# Shaping a minibinder for a STAS-like domain protein

A tyrosine on one of the target's helices anchors this binding site, with isoleucines and positively charged side chains nearby. The target is a STAS-like domain-containing protein from Nitrospiraceae, and the sequence here may be one domain of it.

Target sequence: MIIFVKEITGPYCGEYTEGEKVYQVIASHLKNNDFLTLDFSGIDILSSSFFNGSLAKLFLDFPTDFLLNRLSIVGMKKIDRYVLNRVVREAKNIKEKVTTA

Starting binder, 79 residues: QSISINAKDLYEFFATLVRRYYKLNGLGEVSEEFIRALFDEFKRENAGVETPPALLDAVIDLIDSGDFLDFIRRVKGLQ

Backbone model:
Amino acid sequence: MIIFVKEITGPYCGEYTEGEKVYQVIASHLKNNDFLTLDFSGIDILSSSFFNGSLAKLFLDFPTDFLLNRLSIVGMKKIDRYVLNRVVREAKNIKEKVTTA
Amino acid sequence: QSISINAKDLYEFFATLVRRYYKLNGLGEVSEEFIRALFDEFKRENAGVETPPALLDAVIDLIDSGDFLDFIRRVKGLQ
Repeated sequence: MIIFVKEITGPYCGEYTEGEKVYQVIASHLKNNDFLTLDFSGIDILSSSFFNGSLAKLFLDFPTDFLLNRLSIVGMKKIDRYVLNRVVREAKNIKEKVTTA
Repeated sequence: QSISINAKDLYEFFATLVRRYYKLNGLGEVSEEFIRALFDEFKRENAGVETPPALLDAVIDLIDSGDFLDFIRRVKGLQ
């Protein structure tokens, strides 16, 4: 199924709390074993804070292989995917330190 | 997955991040001339940083740390 982020948040994804709204929608579908496409078309502003509340939090709460098999992302500009990859990488590093410490 | 960032991409992404920062923080409009001034000073302050991805990481870190407004004010003081 396709989830349009603009329909959840409007055109601005600049805040952690907007990220949490997106997290809750995605997490509810993942708990039902749904396959999701998250579409960022029409979003004017994305931030590290938004990604920390949304996609980074998913990587903290769900196994990586599970997410990669069930969640696809489209409609994202190159700069925003760059920022996302940074945020997700940091979340994975934190998770790994907690499990090995 | 690594995303390749070249020197042309660096300025474009820097400008995008500045415009978003102004909008998110209610700072009004920013001219292209001032964005260029910010970019030039940013590169001067980071002259030891040798690759476009490392420079892009540095500006993202500056924004995320909360120090970007102080940087903007310093560049305005040079004008």

All structures and outcomes here are computer predictions of binding, with nothing measured in the laboratory. The binder meets the target through its opening loop and its first and third helices. Each step makes one or more replacements in the working design, the best binder sequence so far, and is compared with it.

## I5F

What happens when Ile5, in the binder's opening loop, becomes phenylalanine?

The result is a far poorer predicted binder, and Ile5 stays. The isoleucine rests against target Tyr82, whereas the variant cannot be placed reliably on the target. The larger ring may be hard to accommodate, but there are no dependable contacts to confirm that.

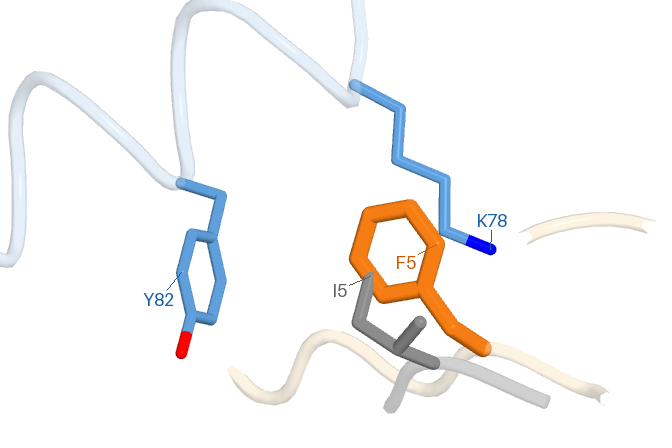
I5F beside target Lys78 and Tyr82, with the old side chain in gray, the new one in orange and target residues in blue. In every panel, a dashed line is a polar contact in that particular model; only those that persist from model to model count as bonds in the text.

## D9E

How does the design fare with glutamate for Asp9 in its first helix?

It is a better predicted binder, and D9E enters the working design. Both acids form a salt bridge with target Lys78. Glutamate is one methylene longer, which may let it meet the lysine in a more comfortable geometry.

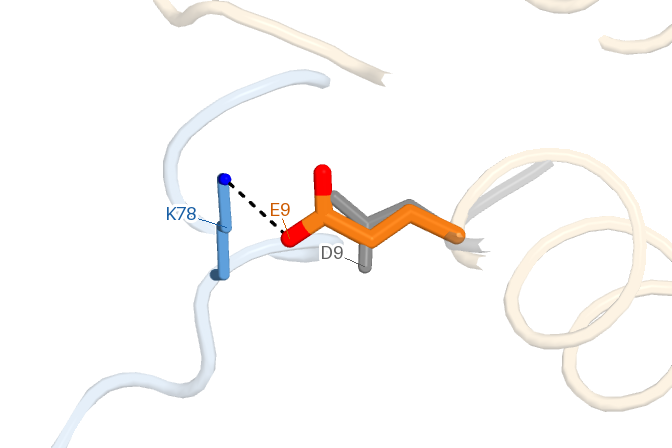
D9E beside target Lys78.

## F13S

What does serine do in place of Phe13 in the binder's first helix?

It gives a much poorer predicted binder and is dropped. Phe13 lies against target Lys78 and Ile79, while serine reaches only Ile79. Binder Ile5 picks up a contact with the lysine, apparently too little to make up for the ring's broad nonpolar surface.

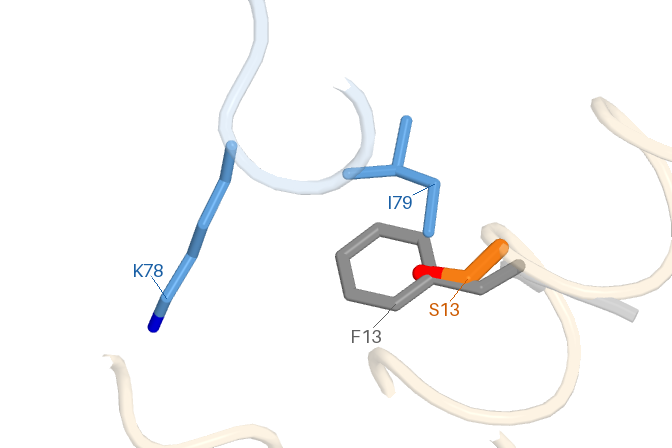
F13S with target Lys78 and Ile79.

## I60A

What follows when Ile60, in the binder's third helix, becomes alanine?

This step yields a far poorer predicted binder, so Ile60 remains. It sits against target Tyr82 and Arg86, and with alanine no trustworthy arrangement of the complex emerges. A lone methyl group probably cannot fill the same space.

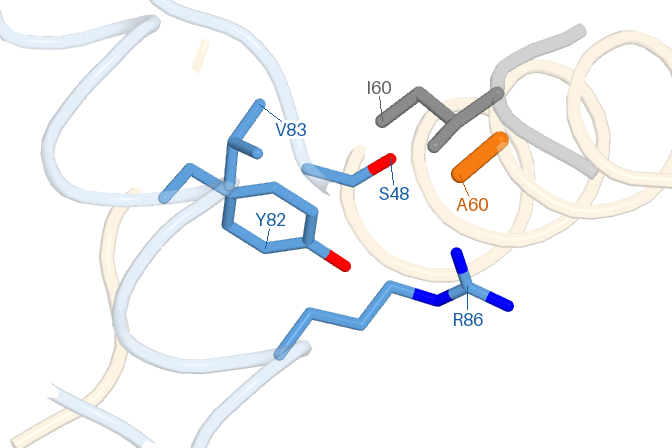
I60A among target Ser48, Tyr82, Val83 and Arg86.

## L24K+V49A

What if the binder takes lysine for first-helix Leu24 and alanine for loop residue Val49?

The variant is about as good a predicted binder as the working design, and neither replacement is kept. Leu24's nonpolar contact with target Ile45 gives way to a hydrogen bond from the lysine to the backbone of target Gly14. Position 49 has no lasting target contact either way. One interaction may offset the other, but the pairing hides each replacement's own effect.

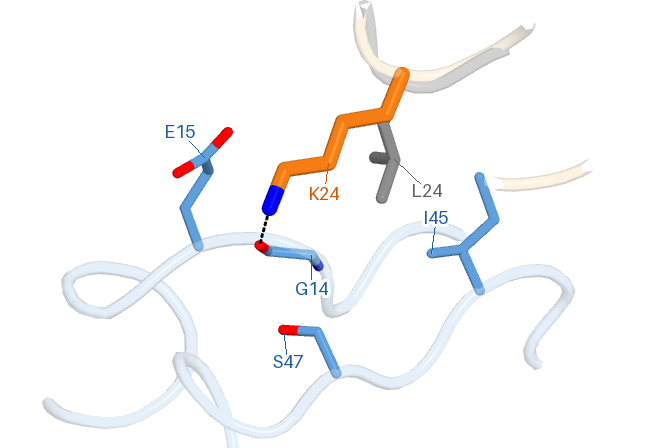
L24K near target Gly14, Glu15, Ile45 and Ser47.

## S4W+E9Y

How do tryptophan for the binder's loop residue Ser4 and tyrosine for its helical Glu9 work together?

They make a much poorer predicted binder, and both are discarded. Target Lys78 loses its backbone hydrogen bond with position 4 and its salt bridge with position 9. The tryptophan finds no steady partner, and the tyrosine only grazes target Ile79.

Binder Gln1 and Ile3 also lose contacts, despite gains elsewhere such as a salt bridge from binder Asp57 to target Arg89. The opening loop seems to loosen, though neither replacement can be blamed alone.

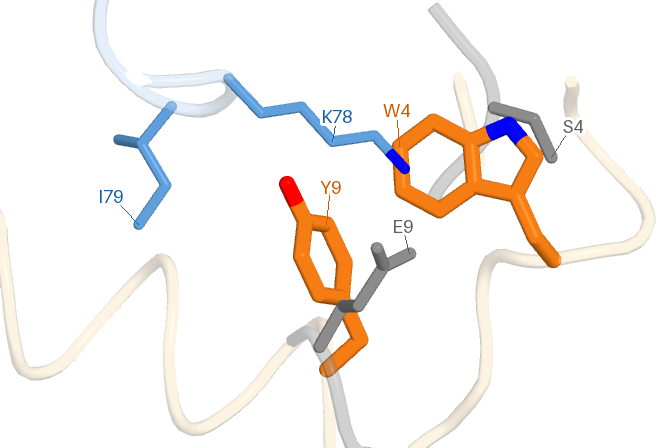
S4W+E9Y with target Lys78 and Ile79.

## L56F

What comes of exchanging Leu56, in the binder's third helix, for phenylalanine?

A far poorer predicted binder results, and leucine is retained. Leu56 nestles against target Ile79 and Tyr82, but the variant has no reliable bound structure. Both side chains are hydrophobic, so size or shape is the likely difficulty.

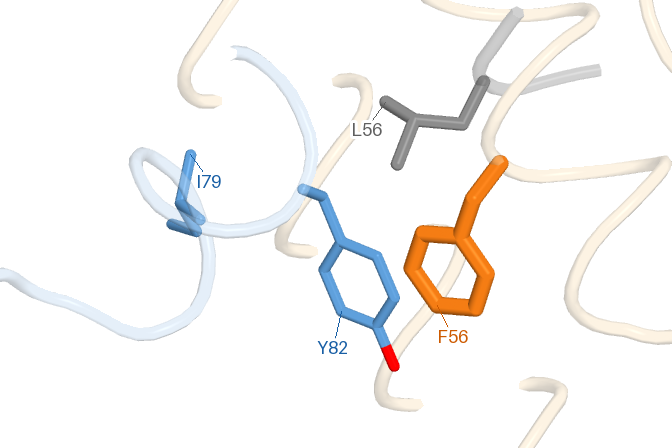
L56F beside target Ile79 and Tyr82.

## D64N

How does asparagine compare with Asp64 in the binder's third helix?

The amide version is a poorer predicted binder and is set aside. Asp64 forms a hydrogen bond with target Ser48, which asparagine hardly reaches. A charged carboxylate is generally the stronger hydrogen-bond acceptor, which may explain the preference.

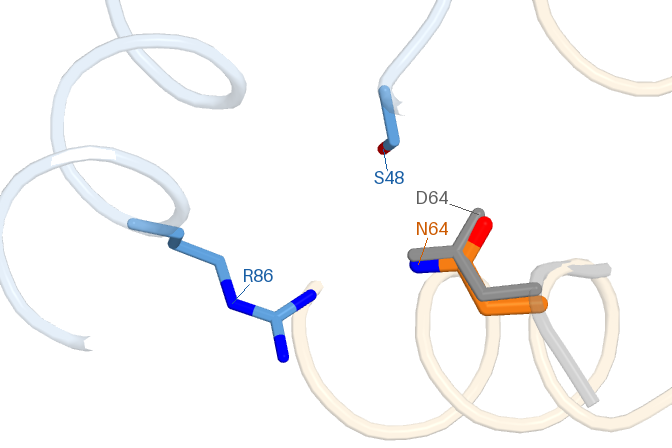
D64N with target Ser48 and Arg86.

## L17M

What is the effect of methionine in place of Leu17 in the binder's first helix?

The design becomes a much poorer predicted binder, so Leu17 stays. Leucine presses against target Ile79, while methionine holds no consistent target contact. A branched side chain may fit this spot more snugly than a flexible, straight one.

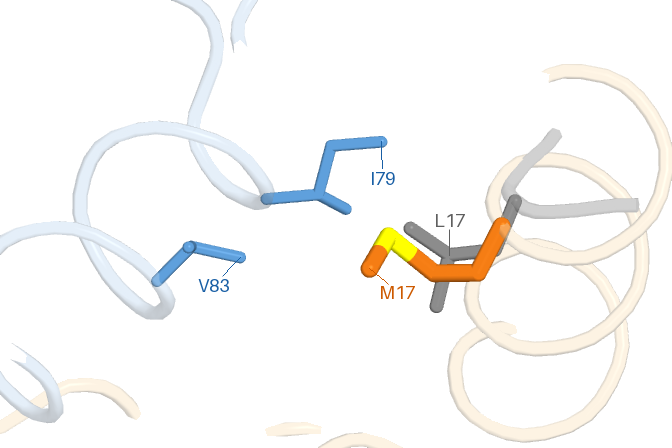
L17M near target Ile79 and Val83.

## V18T+P53E

What happens with threonine for Val18 in the binder's first helix and glutamate for Pro53 in its third?

The pair gives a better predicted binder, and both join D9E in the working design. Position 18 has no regular target contact before or after, and position 53 keeps its backbone hydrogen bond to target Tyr82. Binder Ile5 eases away from that tyrosine. These contacts do not explain the gain, and neither replacement can claim it alone.

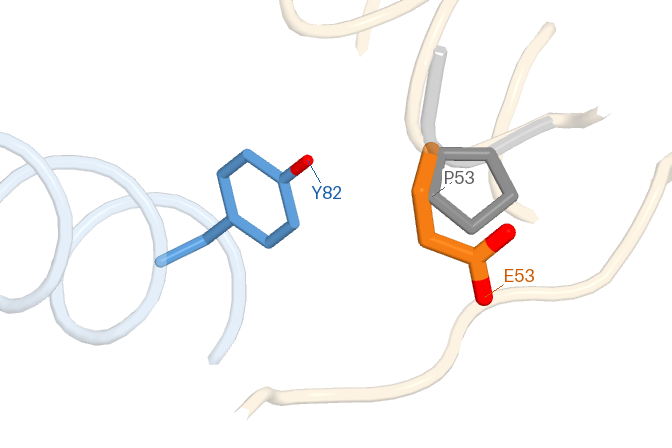
P53E beside target Tyr82.

## S4T

How does threonine serve in place of Ser4 in the binder's opening loop?

It makes a far poorer predicted binder and is not kept. The backbone hydrogen bond to target Lys78 survives, but farther off, binder Arg20 moves away from target Ile45 and Lys77, and binder Lys23 stops leaning on target Tyr12. Threonine's branch may alter the loop and, through it, how the binder sits.

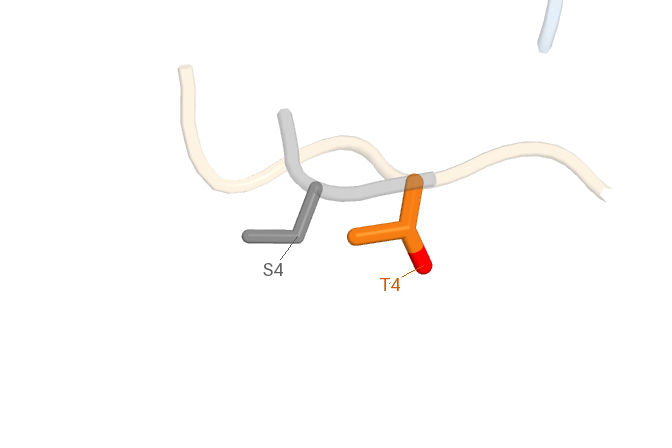
The S4T replacement in the binder.

## I5F with D9E+V18T+P53E in place

What does phenylalanine for loop residue Ile5 do in the present working design?

This variant is a poorer predicted binder, and Ile5 remains. The isoleucine now only brushes target Lys78 and Tyr82. Phenylalanine settles against the tyrosine, but binder Glu9 loses its close packing with the lysine, which may outweigh the new aromatic contact.

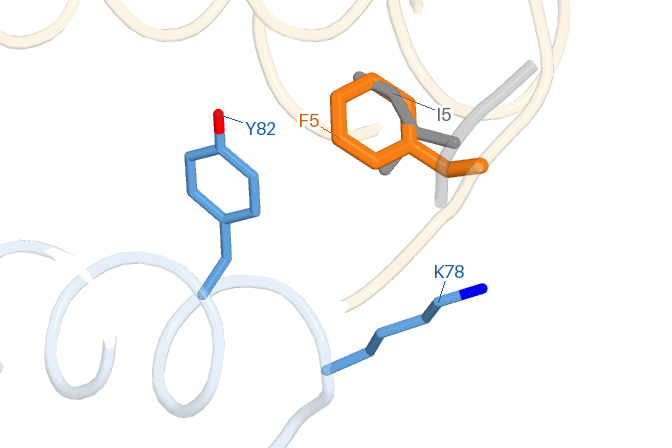
I5F with target Lys78 and Tyr82.

## D57G

What if Asp57, in the binder's third helix, becomes glycine?

The outcome is a much poorer predicted binder, so aspartate is retained. Asp57 lies against target Tyr82, hydrogen-bonds to it and forms a salt bridge with target Arg86. Glycine merely skims that arginine. The first helix also adjusts, with binder Arg20 gaining a salt bridge to target Asp44 as packing on target Ile45 recedes. The missing side chain probably accounts for the decline, and glycine may also weaken the helix.

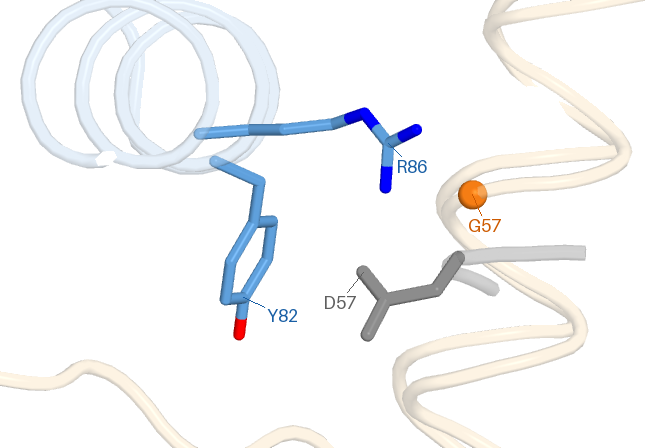
D57G beside target Tyr82 and Arg86.

## A54G

How does the binder respond to glycine for Ala54 in its third helix?

It is a far poorer predicted binder, and Ala54 stays. Neither residue steadily touches the target, yet binder Phe13, Leu17 and Arg20 lose packing while binder Glu53 and Ile60 gain some. Glycine favors helices much less than alanine does, so an indirect structural effect is plausible.

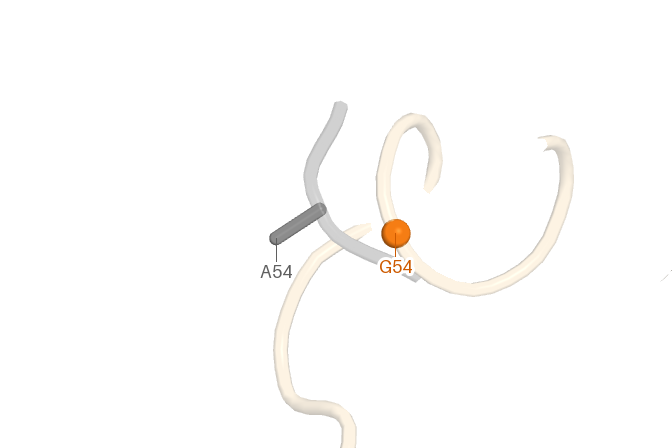
The A54G replacement in the binder.

## Y22F

What comes of turning Tyr22, in the binder's first helix, into phenylalanine?

As a predicted binder it is essentially unchanged, and the working design keeps tyrosine. Neither ring has a stable target contact, though binder Arg20 gains a hydrogen bond to the backbone of target Asp44. The hydroxyl seems to matter little to the interface.

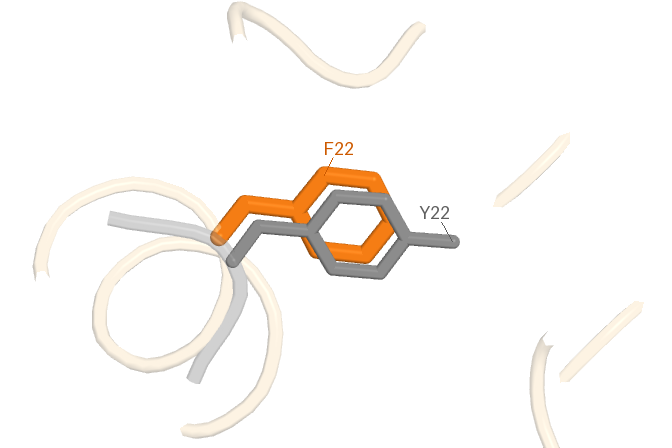
The Y22F replacement in the binder.

## I5F+F42H

What happens when phenylalanine for the binder's loop residue Ile5 accompanies histidine for Phe42 in its second helix?

Together they give a poorer predicted binder, and neither is adopted. Position 42 stays out of steady contact with the target. Phe5 again meets target Tyr82 while binder Glu9 loses packing against target Lys78. The resemblance to I5F alone suggests that the loop replacement drives the result.

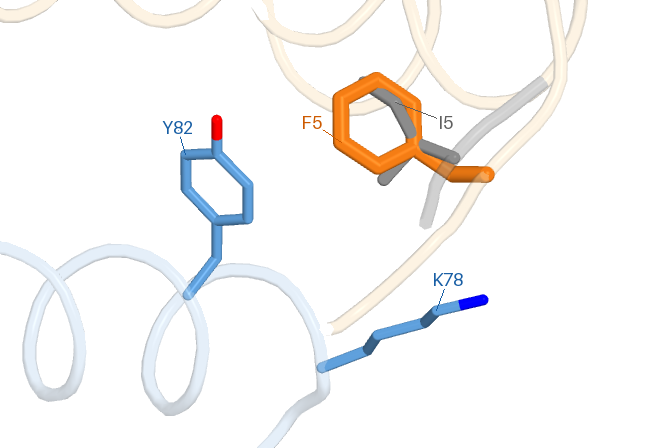
I5F near target Lys78 and Tyr82.

## S4T+I5F

How do threonine for Ser4 and phenylalanine for Ile5 behave as neighbors in the binder's opening loop?

The combination is a much poorer predicted binder and is dropped. Thr4 keeps the backbone hydrogen bond to target Lys78 and Phe5 rests on target Tyr82, but binder Glu9 no longer packs against the lysine. Each replacement is unfavorable alone, and neither rescues the other.

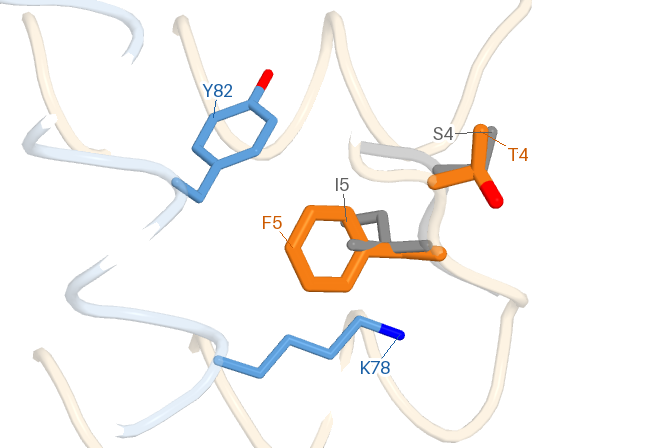
S4T+I5F with target Lys78 and Tyr82.

## V49A

What does alanine for the binder's loop residue Val49 do by itself?

This step produces a far poorer predicted binder, so valine stays. Neither side chain holds a target contact, but the binder shifts position: its Phe13 and Leu17 part from target Lys78 and Ile79, while its Glu53 and Ile60 gain packing on target Tyr82 and Val83.

Valine may support the fold in this sequence. Since L24K+V49A makes little difference in an earlier working design, that role seems to depend on the other residues present.

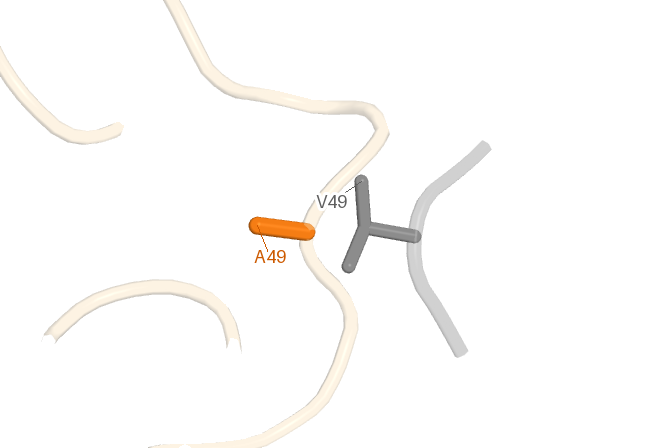
The V49A replacement in the binder.

## The design with D9E+V18T+P53E

The best design overall carries D9E+V18T+P53E. It is a far better predicted binder than the starting sequence, and its interface is modelled with confidence.

Final sequence: QSISINAKELYEFFATLTRRYYKLNGLGEVSEEFIRALFDEFKRENAGVETPEALLDAVIDLIDSGDFLDFIRRVKGLQ

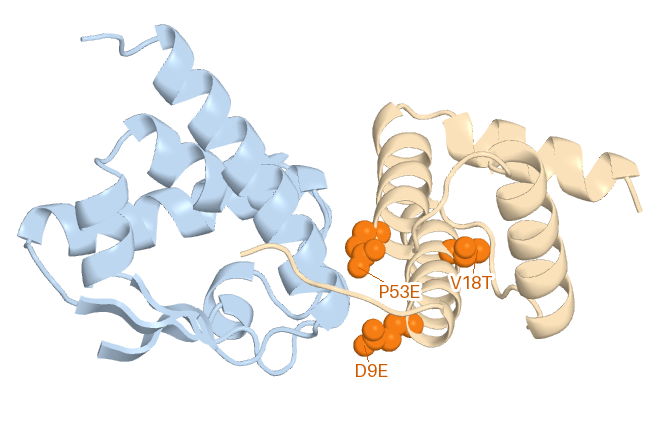
The whole final complex, with the target in pale blue, the binder in pale orange and the side chains of D9E+V18T+P53E as orange spheres.

## What does this target want from a binder?

The predictions favor closely fitted hydrophobic side chains around target Ile79 and Tyr82, supplied by binder Phe13, Leu17, Leu56 and Ile60. Shrinking positions 13 or 60, enlarging 56 or putting methionine at 17 each gives a much poorer predicted binder.

Around that patch, they favor acids: binder Glu9 for target Lys78, binder Asp57 for target Tyr82 and Arg86, and binder Asp64 for target Ser48. Binder Asp61 also pairs with target Arg86, and binder Arg20 and Lys23 engage target Asp80 and Tyr12, though these positions go untested.

In the binder's opening loop, the predictions prefer Ser4 and Ile5 to the bulkier residues tried, and elsewhere they favor Thr18 and Glu53 as a pair. They argue against glycine at positions 54 and 57 in the third helix, and against assuming that residues outside the interface, such as binder Val49, are free to change.